# Changing a minibinder against a flavin reductase like protein

The target is the flavin reductase like domain-containing protein from Kitasatospora sp. CB02891.

Target sequence: MVNVPGPGLWRQVELLGGTTGRADAAHFVRDKFGHAGLTAQPAELVAPPRVVECPLQLEARVADLRADATGEFLVAEVQVLRVHAAESITVPGTDYVEPAAWSPLVYNFRHYFGLGPELGHSSRSRTPRTA

Starting binder sequence: KTWDPEELPAKVTLIFRKEGSRLKLVLVVIVMRDRDDPDNPMVIVIGGEGDASSSPVFVDVFN

Predicted starting complex, target first:
């Protein structure tokens, strides 16, 4: 499962990172999503839950897992089985995610960002738009 | 809205750094191909953390 939050969830992401990254913490959080005020819902194909507040949710499983040459990194290739997207981020009547309708949360060197405004689109763009 | 990726695979690449018995998510790359424009995929690249902190993506994949 890959749940992609929008920028508005940056505090919830920070809170979960503090708890999930500390496996030896004396206060293990059994309901980590509820602790952050997030809503877990059952997925259809995979055991880990969907997060309702994430506009994009990918049901996925590992297809390949390998170490790099140094053994310090693992690279996982993950197959997407099912996509859930909020209607507000899709082009109506299609399976297209509308790039102008949302931003993923971006994390860069411990700072949280969203995408800036769209600068333009390619003349080759065939993405349908709402009338 | 829910759909299955068409016969063209959608792909996620995750890079983890090993820290003792723990894994820290460092990078997420999401590629979803468009059946009607397969040469113009949706690509999302999300950087992770270089030390003990969080990723901006809630990931739980079967190992």
């Amino acid at each position: 499962m890959v749940n992609v939050p929008g920028p508005g969830l940056w505090r919830q992401v920070e809170l979960l990172g503090g708890t999930t990254g500390r496996a030896d913490a004396a206060h293990f959080v059994r309901d980590k999503f509820g602790h952050a005020g997030l809503t877990a819902q059952p997925a259809e194909l995979v055991a880990p839950p969907r997060v309702v507040e994430c506009p994009l949710q990918l049901e996925a499983r590992v297809a390949d897992l390998r170490a790099d040459a140094t053994g310090e990194f693992l690279v996982a290739e993950v197959q997407v089985l099912r996509v859930h997207a909020a209607e507000s981020i899709t082009v109506p009547g299609t399976d297209y995610v509308e790039p102008a309708a949302w931003s993923p949360l971006v994390y860069n060197f411990r700072h949280y960002f969203g995408l800036g405004p769209e600068l333009g689109h390619s003349s080759r763009s065939r993405t349908p738009r709402t009338a | 809205k829910t759909w299955d990726p068409e016969e063209l695979p959608a792909k996620v690449t995750l890079i983890f750094r090993k820290e003792g018995s723990r894994l820290k998510l460092v990078l997420v790359v999401i590629v979803m191909r468009d059946r009607d424009d397969p040469d113009n995929p949706m690509v999302i690249v999300i950087g992770g953390e270089g030390d003990a902190s969080s990723s901006p993506v809630f990931v739980d994949v079967f190992n």

All structures and binding outcomes here are computed predictions, not laboratory measurements.

## Round 1: W3Y and D34Y

With W3Y and D34Y in the binder, predicted binding is improved, and this becomes the best design so far. In the binder's first strand, Y3 keeps the backbone hydrogen bond to target V83. It gives up tryptophan's contacts with target A85 and V97 but hydrogen bonds to the backbone of target D95.

In a binder loop, Y34 still rests against target Y96, trading aspartate's hydrogen bond with that residue for one to the backbone of target V97. Tyrosine's ring and hydroxyl may suit a patch that offers both side chains and accessible backbone, though neither change can be credited alone.

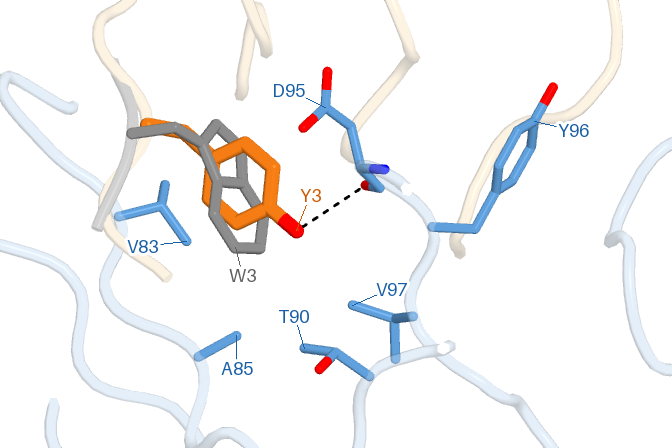
W3Y, with the old side chain gray, the new one orange, and target residues including V83, A85, D95 and V97 blue. In every panel, a dashed line is a polar contact in that particular model; the text goes by what most predictions agree on, which may be fewer bonds.

## Round 2: T13I, E49A and P56M

The combination of T13I, E49A and P56M scores below the best design so far. In the binder's second strand, I13 touches target E77 but lacks the hydroxyl that hydrogen bonded to it. Binder loop residue A49 meets target F109, while M56 keeps proline's contact with target L105 and loses Y107. Binder D60 also loses its backbone bond to target M1, so proline's rigidity may help position the strand that follows.

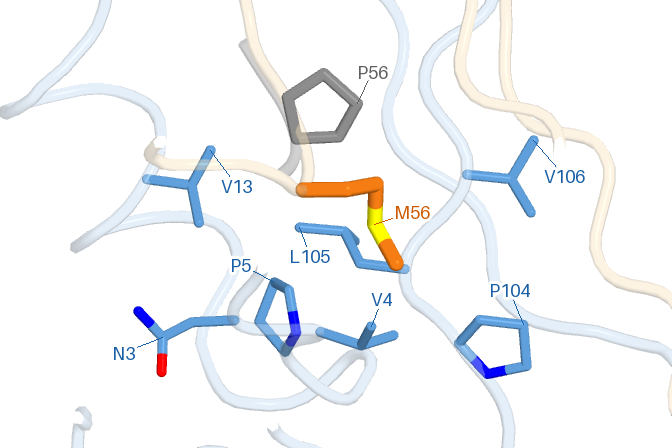
P56M with target residues including N3, P5, P104 and L105.

## Round 3: I44S and N63A

After I44S and N63A, predicted binding is essentially unchanged, and neither is kept. In the binder's fourth strand, the small, polar S44 loses isoleucine's contacts with target W102 and P104. However, binder M42 now reaches target L56 and W102, and the binder's terminal A63 settles against target P48, which asparagine only grazed. These gains may offset the loss.

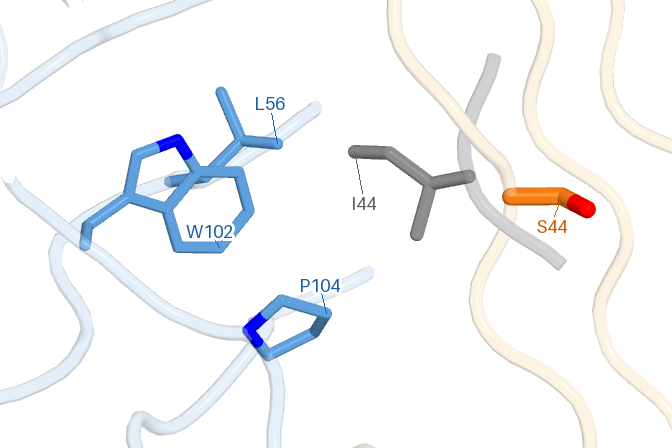
I44S beside target L56, W102 and P104.

## Round 4: L8I and D60S

L8I and D60S together give lower predicted affinity than the best design so far. Binder loop residue L8 leans on target V83, whereas isoleucine, which branches closer to the backbone, finds no lasting contact. In the binder's fifth strand, S60 preserves the backbone bond to target M1 and the contact with target P48. The lost packing at position 8 is a plausible cause, although removing the charge at 60 could also matter.

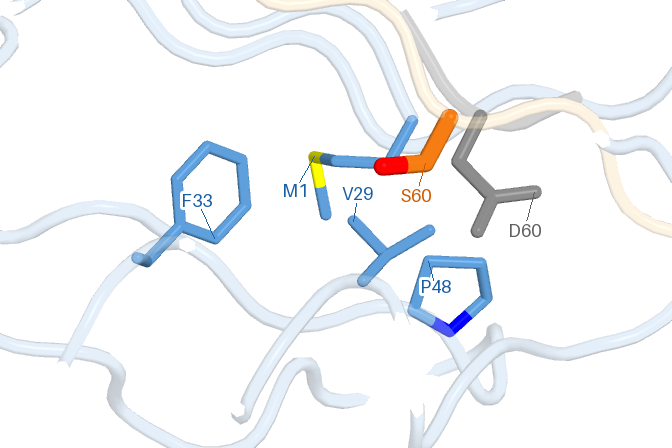
D60S with target M1, V29, F33 and P48.

## Round 5: Y3W and V61L

Restoring tryptophan through Y3W, alongside V61L, makes predicted binding weaker. Binder W3 regains target A85 and V97 but loses the hydrogen bond to the backbone of target D95. Near the binder's end, L61 touches target V62 and V78, yet lacks valine's backbone bond to V62 and its contact with target R61. At both sites, extra hydrophobic bulk seems a poor exchange for a hydrogen bond.

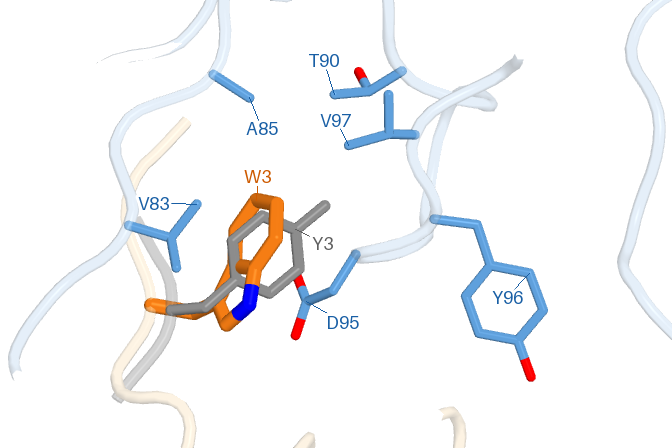
Y3W among target V83, A85, D95 and V97.

## Round 6: L14E, Y34W and P56D

A design carrying L14E, Y34W and P56D scores far below the best design so far. Binder E14 retains the backbone bond to target A76 but puts a charge against the hydrophobic target V78, which is probably costly. Binder W34 touches target D95 and Y96 without tyrosine's bond to target V97. Binder position 56 moves from target L105 and Y107 to M1 and P48, and binder F58 separates from target N3, suggesting that this segment rearranges.

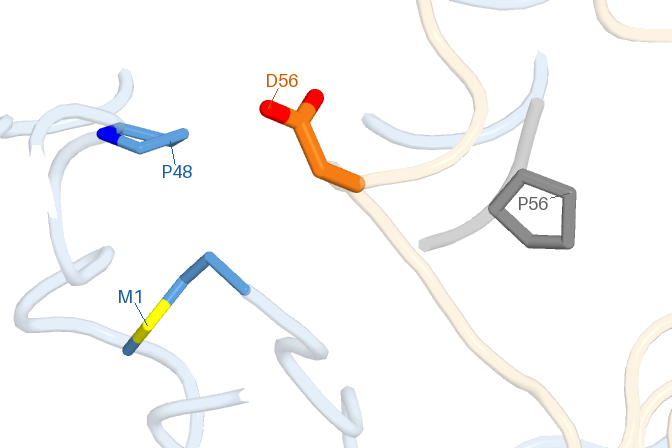
P56D near target M1 and P48, with the old binder overlaid on the new pose.

## Round 7: L14Y and F58N

When L14Y is paired with F58N, predicted binding is reduced. Binder Y14 keeps leucine's interactions and adds packing against target V2 and A76. In the binder's fifth strand, F58 pairs with the backbone of target N3 and fills a hydrophobic patch including target V13, L16, F33 and L38. Asparagine holds none of this, so placing a small polar side chain here is the likelier cause.

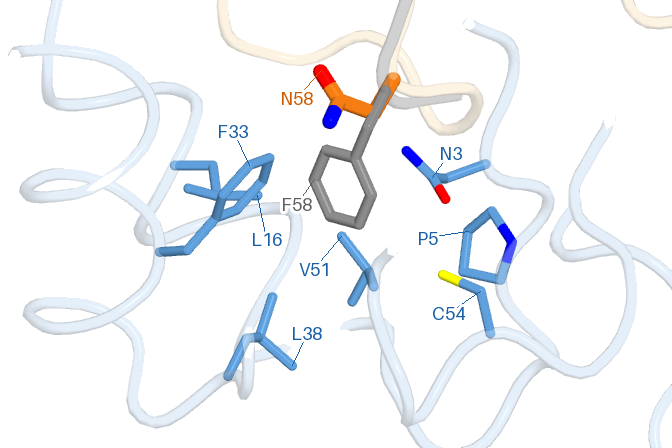
F58N with target residues including N3, L16, F33 and L38.

## Round 8: G47P and F58L

G47P with F58L is superior by the score, and both changes join the best design so far. In the binder's fourth strand, P47 sits against target V106, which glycine only brushed. Binder L58 keeps the backbone bond and contact with target N3, although it loses the ring's wider hydrophobic contacts.

Those contacts therefore appear dispensable in this combination. Leucine may suffice to maintain the pairing that asparagine loses, while proline may add both packing and rigidity.

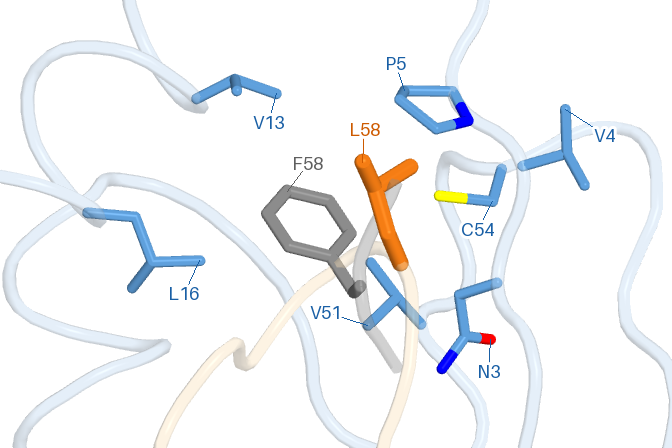
F58L with target residues including N3, P5, V13 and L16.

## Round 9: K1R and D60L

Adding K1R and D60L lowers predicted affinity. Like lysine, binder R1 forms a backbone bond with target A85 and a salt bridge with target D95, and it also engages target T94. Binder L60 keeps aspartate's contacts and adds target P49. These local gains do not explain the result. Losses elsewhere might, including the bond from binder Y3 to target D95 and the contact of binder L8 with target V83.

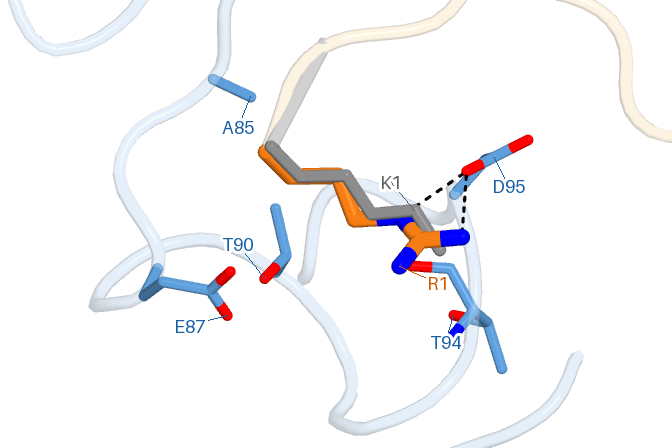
K1R beside target A85, T90, T94 and D95.

## Round 10: F16K, V59F and F62Y

With F16K, V59F and F62Y, predicted binding is much weaker. Binder K16 preserves the backbone bond to target L74 but brings a charge near that nonpolar residue. Binder V59 only skims target M1, and F59 finds no stable partner. Binder Y62 loses phenylalanine's contacts with target V62 and L65, and neighboring binder V61 loses its backbone bond to target V62. A loosened tail may account for part of the drop.

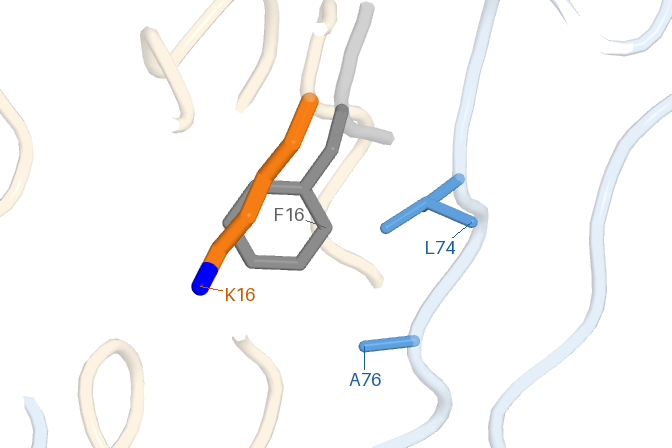
F16K next to target L74 and A76.

## Round 11: V12N and D36A

The V12N and D36A variant is far inferior by the score. It cannot be placed reliably on the target, so only the old contacts offer clues. In the binder's second strand, V12 pairs with the backbone of target V78 and nestles against V78 and V80, a surface that probably suits a polar amide poorly. Alanine also removes the carboxylate of binder loop residue D36, a hydrogen bond partner of target Y96.

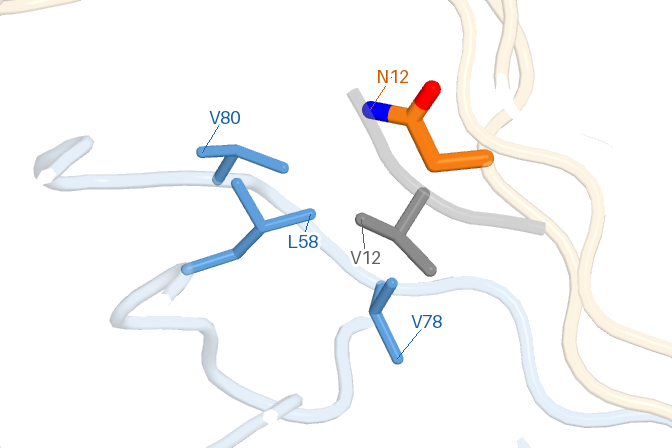
V12N with target L58, V78 and V80.

## Round 12: Y3R, L14Q and Y34F

Under Y3R, L14Q and Y34F, predicted binding is greatly reduced. Again, the modelled arrangement is too uncertain to read new contacts. In the binder, R3 replaces a ring lying against target V83, Q14 makes a partner of target V78 polar, and F34 lacks the hydroxyl that presumably bonds to target V97. Any of these could contribute.

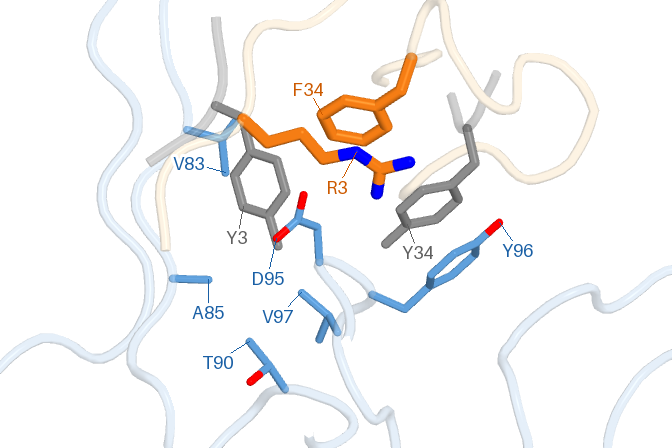
Y3R and Y34F with target residues including V83, D95, Y96 and V97.

## Round 13: V57F and L58Y

Introducing V57F and L58Y gives a design that scores below the best design so far. Binder loop residue V57 has only glancing contacts, whereas F57 enters the hydrophobic patch around target V13, L16 and L38. Meanwhile, binder Y58 loses the backbone bond to target N3, and binder V61 loses its bond to target V62. Filling the patch this way apparently fails to repay the disrupted backbone pairing.

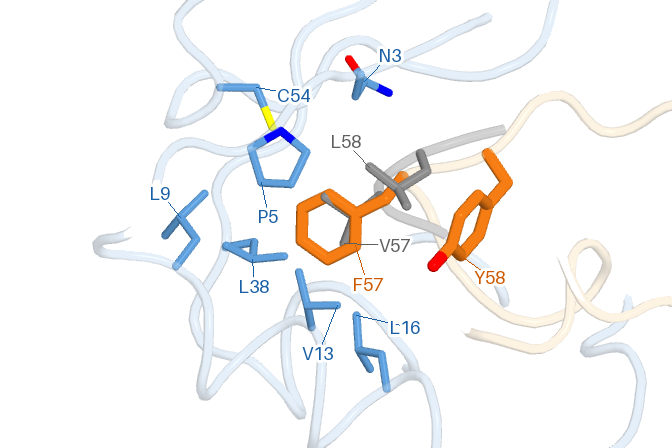
V57F and L58Y with target residues including N3, V13, L16 and L38.

## Round 14: I15D and V61A

Following I15D and V61A, predicted affinity is much lower. In the binder's second strand, I15 lies against target F73, while aspartate merely grazes target L74 and V75. Binder A61 loses valine's contacts with target R61 and V78, along with the backbone bond to target V62. Since leucine also loses that bond, valine may be the size that seats this backbone best.

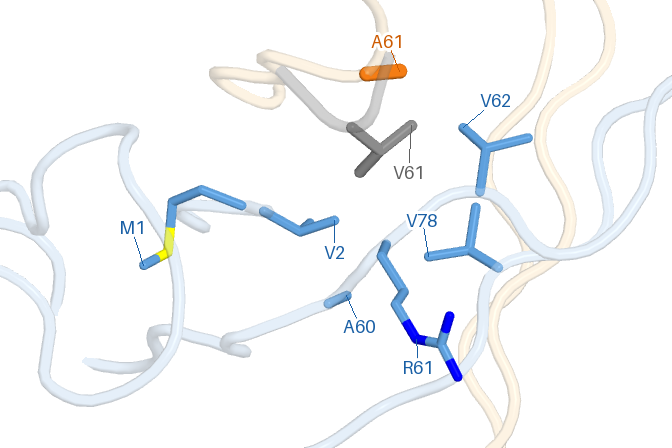
V61A with target residues including R61, V62 and V78.

## Round 15: R33E, M42Q and G48A

Together, R33E, M42Q and G48A make predicted binding stronger, and all are carried into the best design so far. In the binder's fourth strand, Q42 exchanges methionine's packing against target V97 and P99 for a hydrogen bond to the V97 backbone. Binder M32 and D36 gain contacts with target V97 and Y96, respectively.

Like their predecessors, binder E33 has no persistent target contact and A48 hardly reaches target Y107. The new hydrogen bond is an attractive explanation, but indirect effects from those changes remain possible.

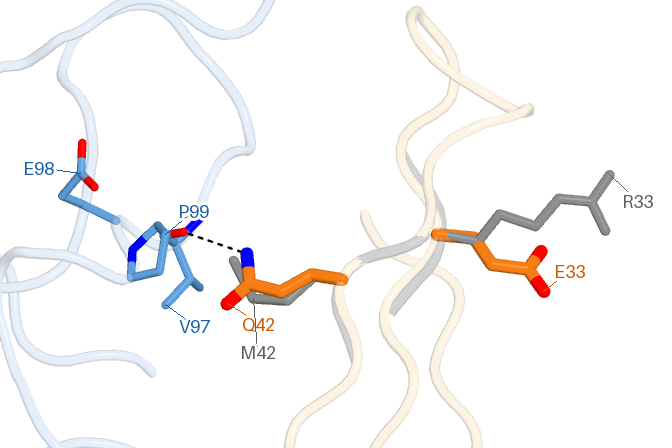
M42Q and R33E with target V97, E98 and P99.

## Round 16: K11G and S53H

The K11G and S53H pair scores far below the best design so far. Binder K11 only brushes target V78 and V80, and glycine loses even that. Binder loop position 53 stays in marginal contact near target G17. Such faint contacts do not explain so large a drop. Flexible glycine may destabilize the second strand, and binder R35 also loses its salt bridge to target D95.

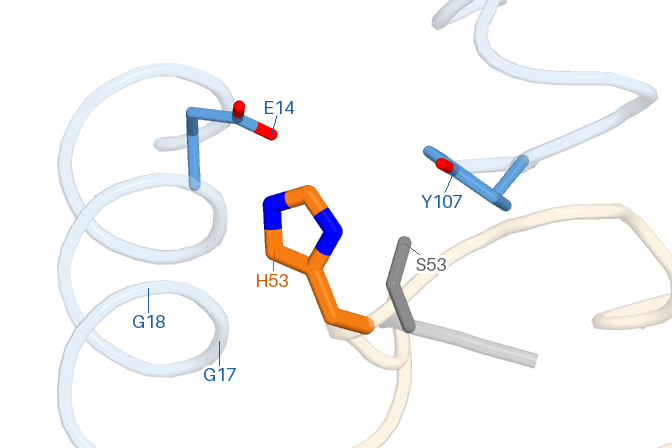
S53H near target E14, G17, G18 and Y107.

## Round 17: D4E and L8F

D4E and L8F leave predicted binding reduced. Binder loop residue E4 retains the salt bridge to target R82, and binder F8 touches target V97 as well as V83. However, binder Y3 loses its hydrogen bond to target D95, perhaps because the larger ring at position 8 crowds their shared patch.

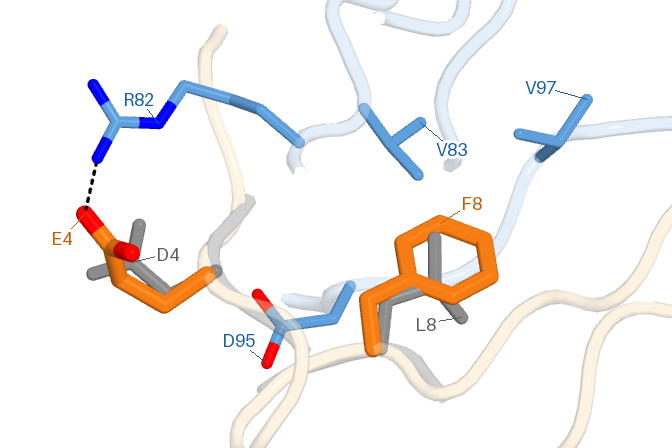
L8F and D4E beside target R82, V83, D95 and V97.

## The final design

The best design overall comes from round 15 and carries W3Y, R33E, D34Y, M42Q, G47P, G48A and F58L. It scores far above the start, and its interface is predicted with confidence.

Final binder sequence: KTYDPEELPAKVTLIFRKEGSRLKLVLVVIVMEYRDDPDNPQVIVIPAEGDASSSPVLVDVFN

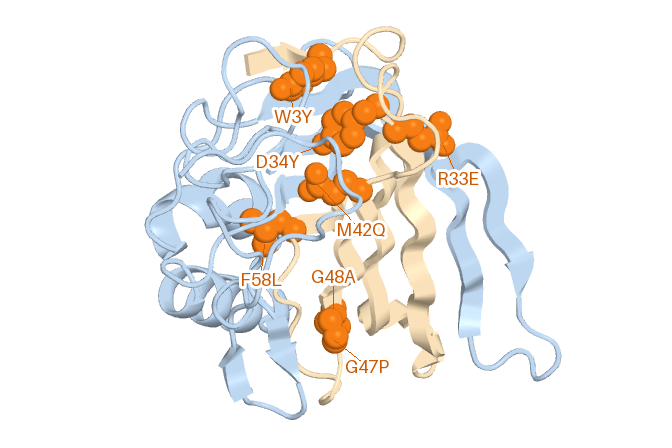
The whole final complex, with the target pale blue, the binder pale orange, and side chains that differ from the start as orange spheres.

## What this target wants from a binder

The predictions favor extensive backbone pairing. Binder positions 1 and 3 pair with target A85 and V83, and positions 12, 14, 16 and 18 with target V78, A76, L74 and E72. Binder positions 47, 58, 60 and 61 pair with target Y107, N3, M1 and V62. Because changes come in groups, the side chain preferences are inferences.

Around target D95, Y96 and V97, the predictions favor hydrogen bonding side chains: binder Y3, Y34, D36 and Q42. Binder K1 and R35 complement the charge of target D95, as binder D4 does for target R82.

Elsewhere they favor closely fitting nonpolar binder residues: leucine at 8, 14 and 58, valine at 12 and 61, proline at 47 and 56, and phenylalanine at 62.

They disfavor polar or charged replacements at binder positions 12, 14, 15 and 16, glycine within that strand, and larger side chains that gain surface contact at the expense of hydrogen bonds to the target's backbone.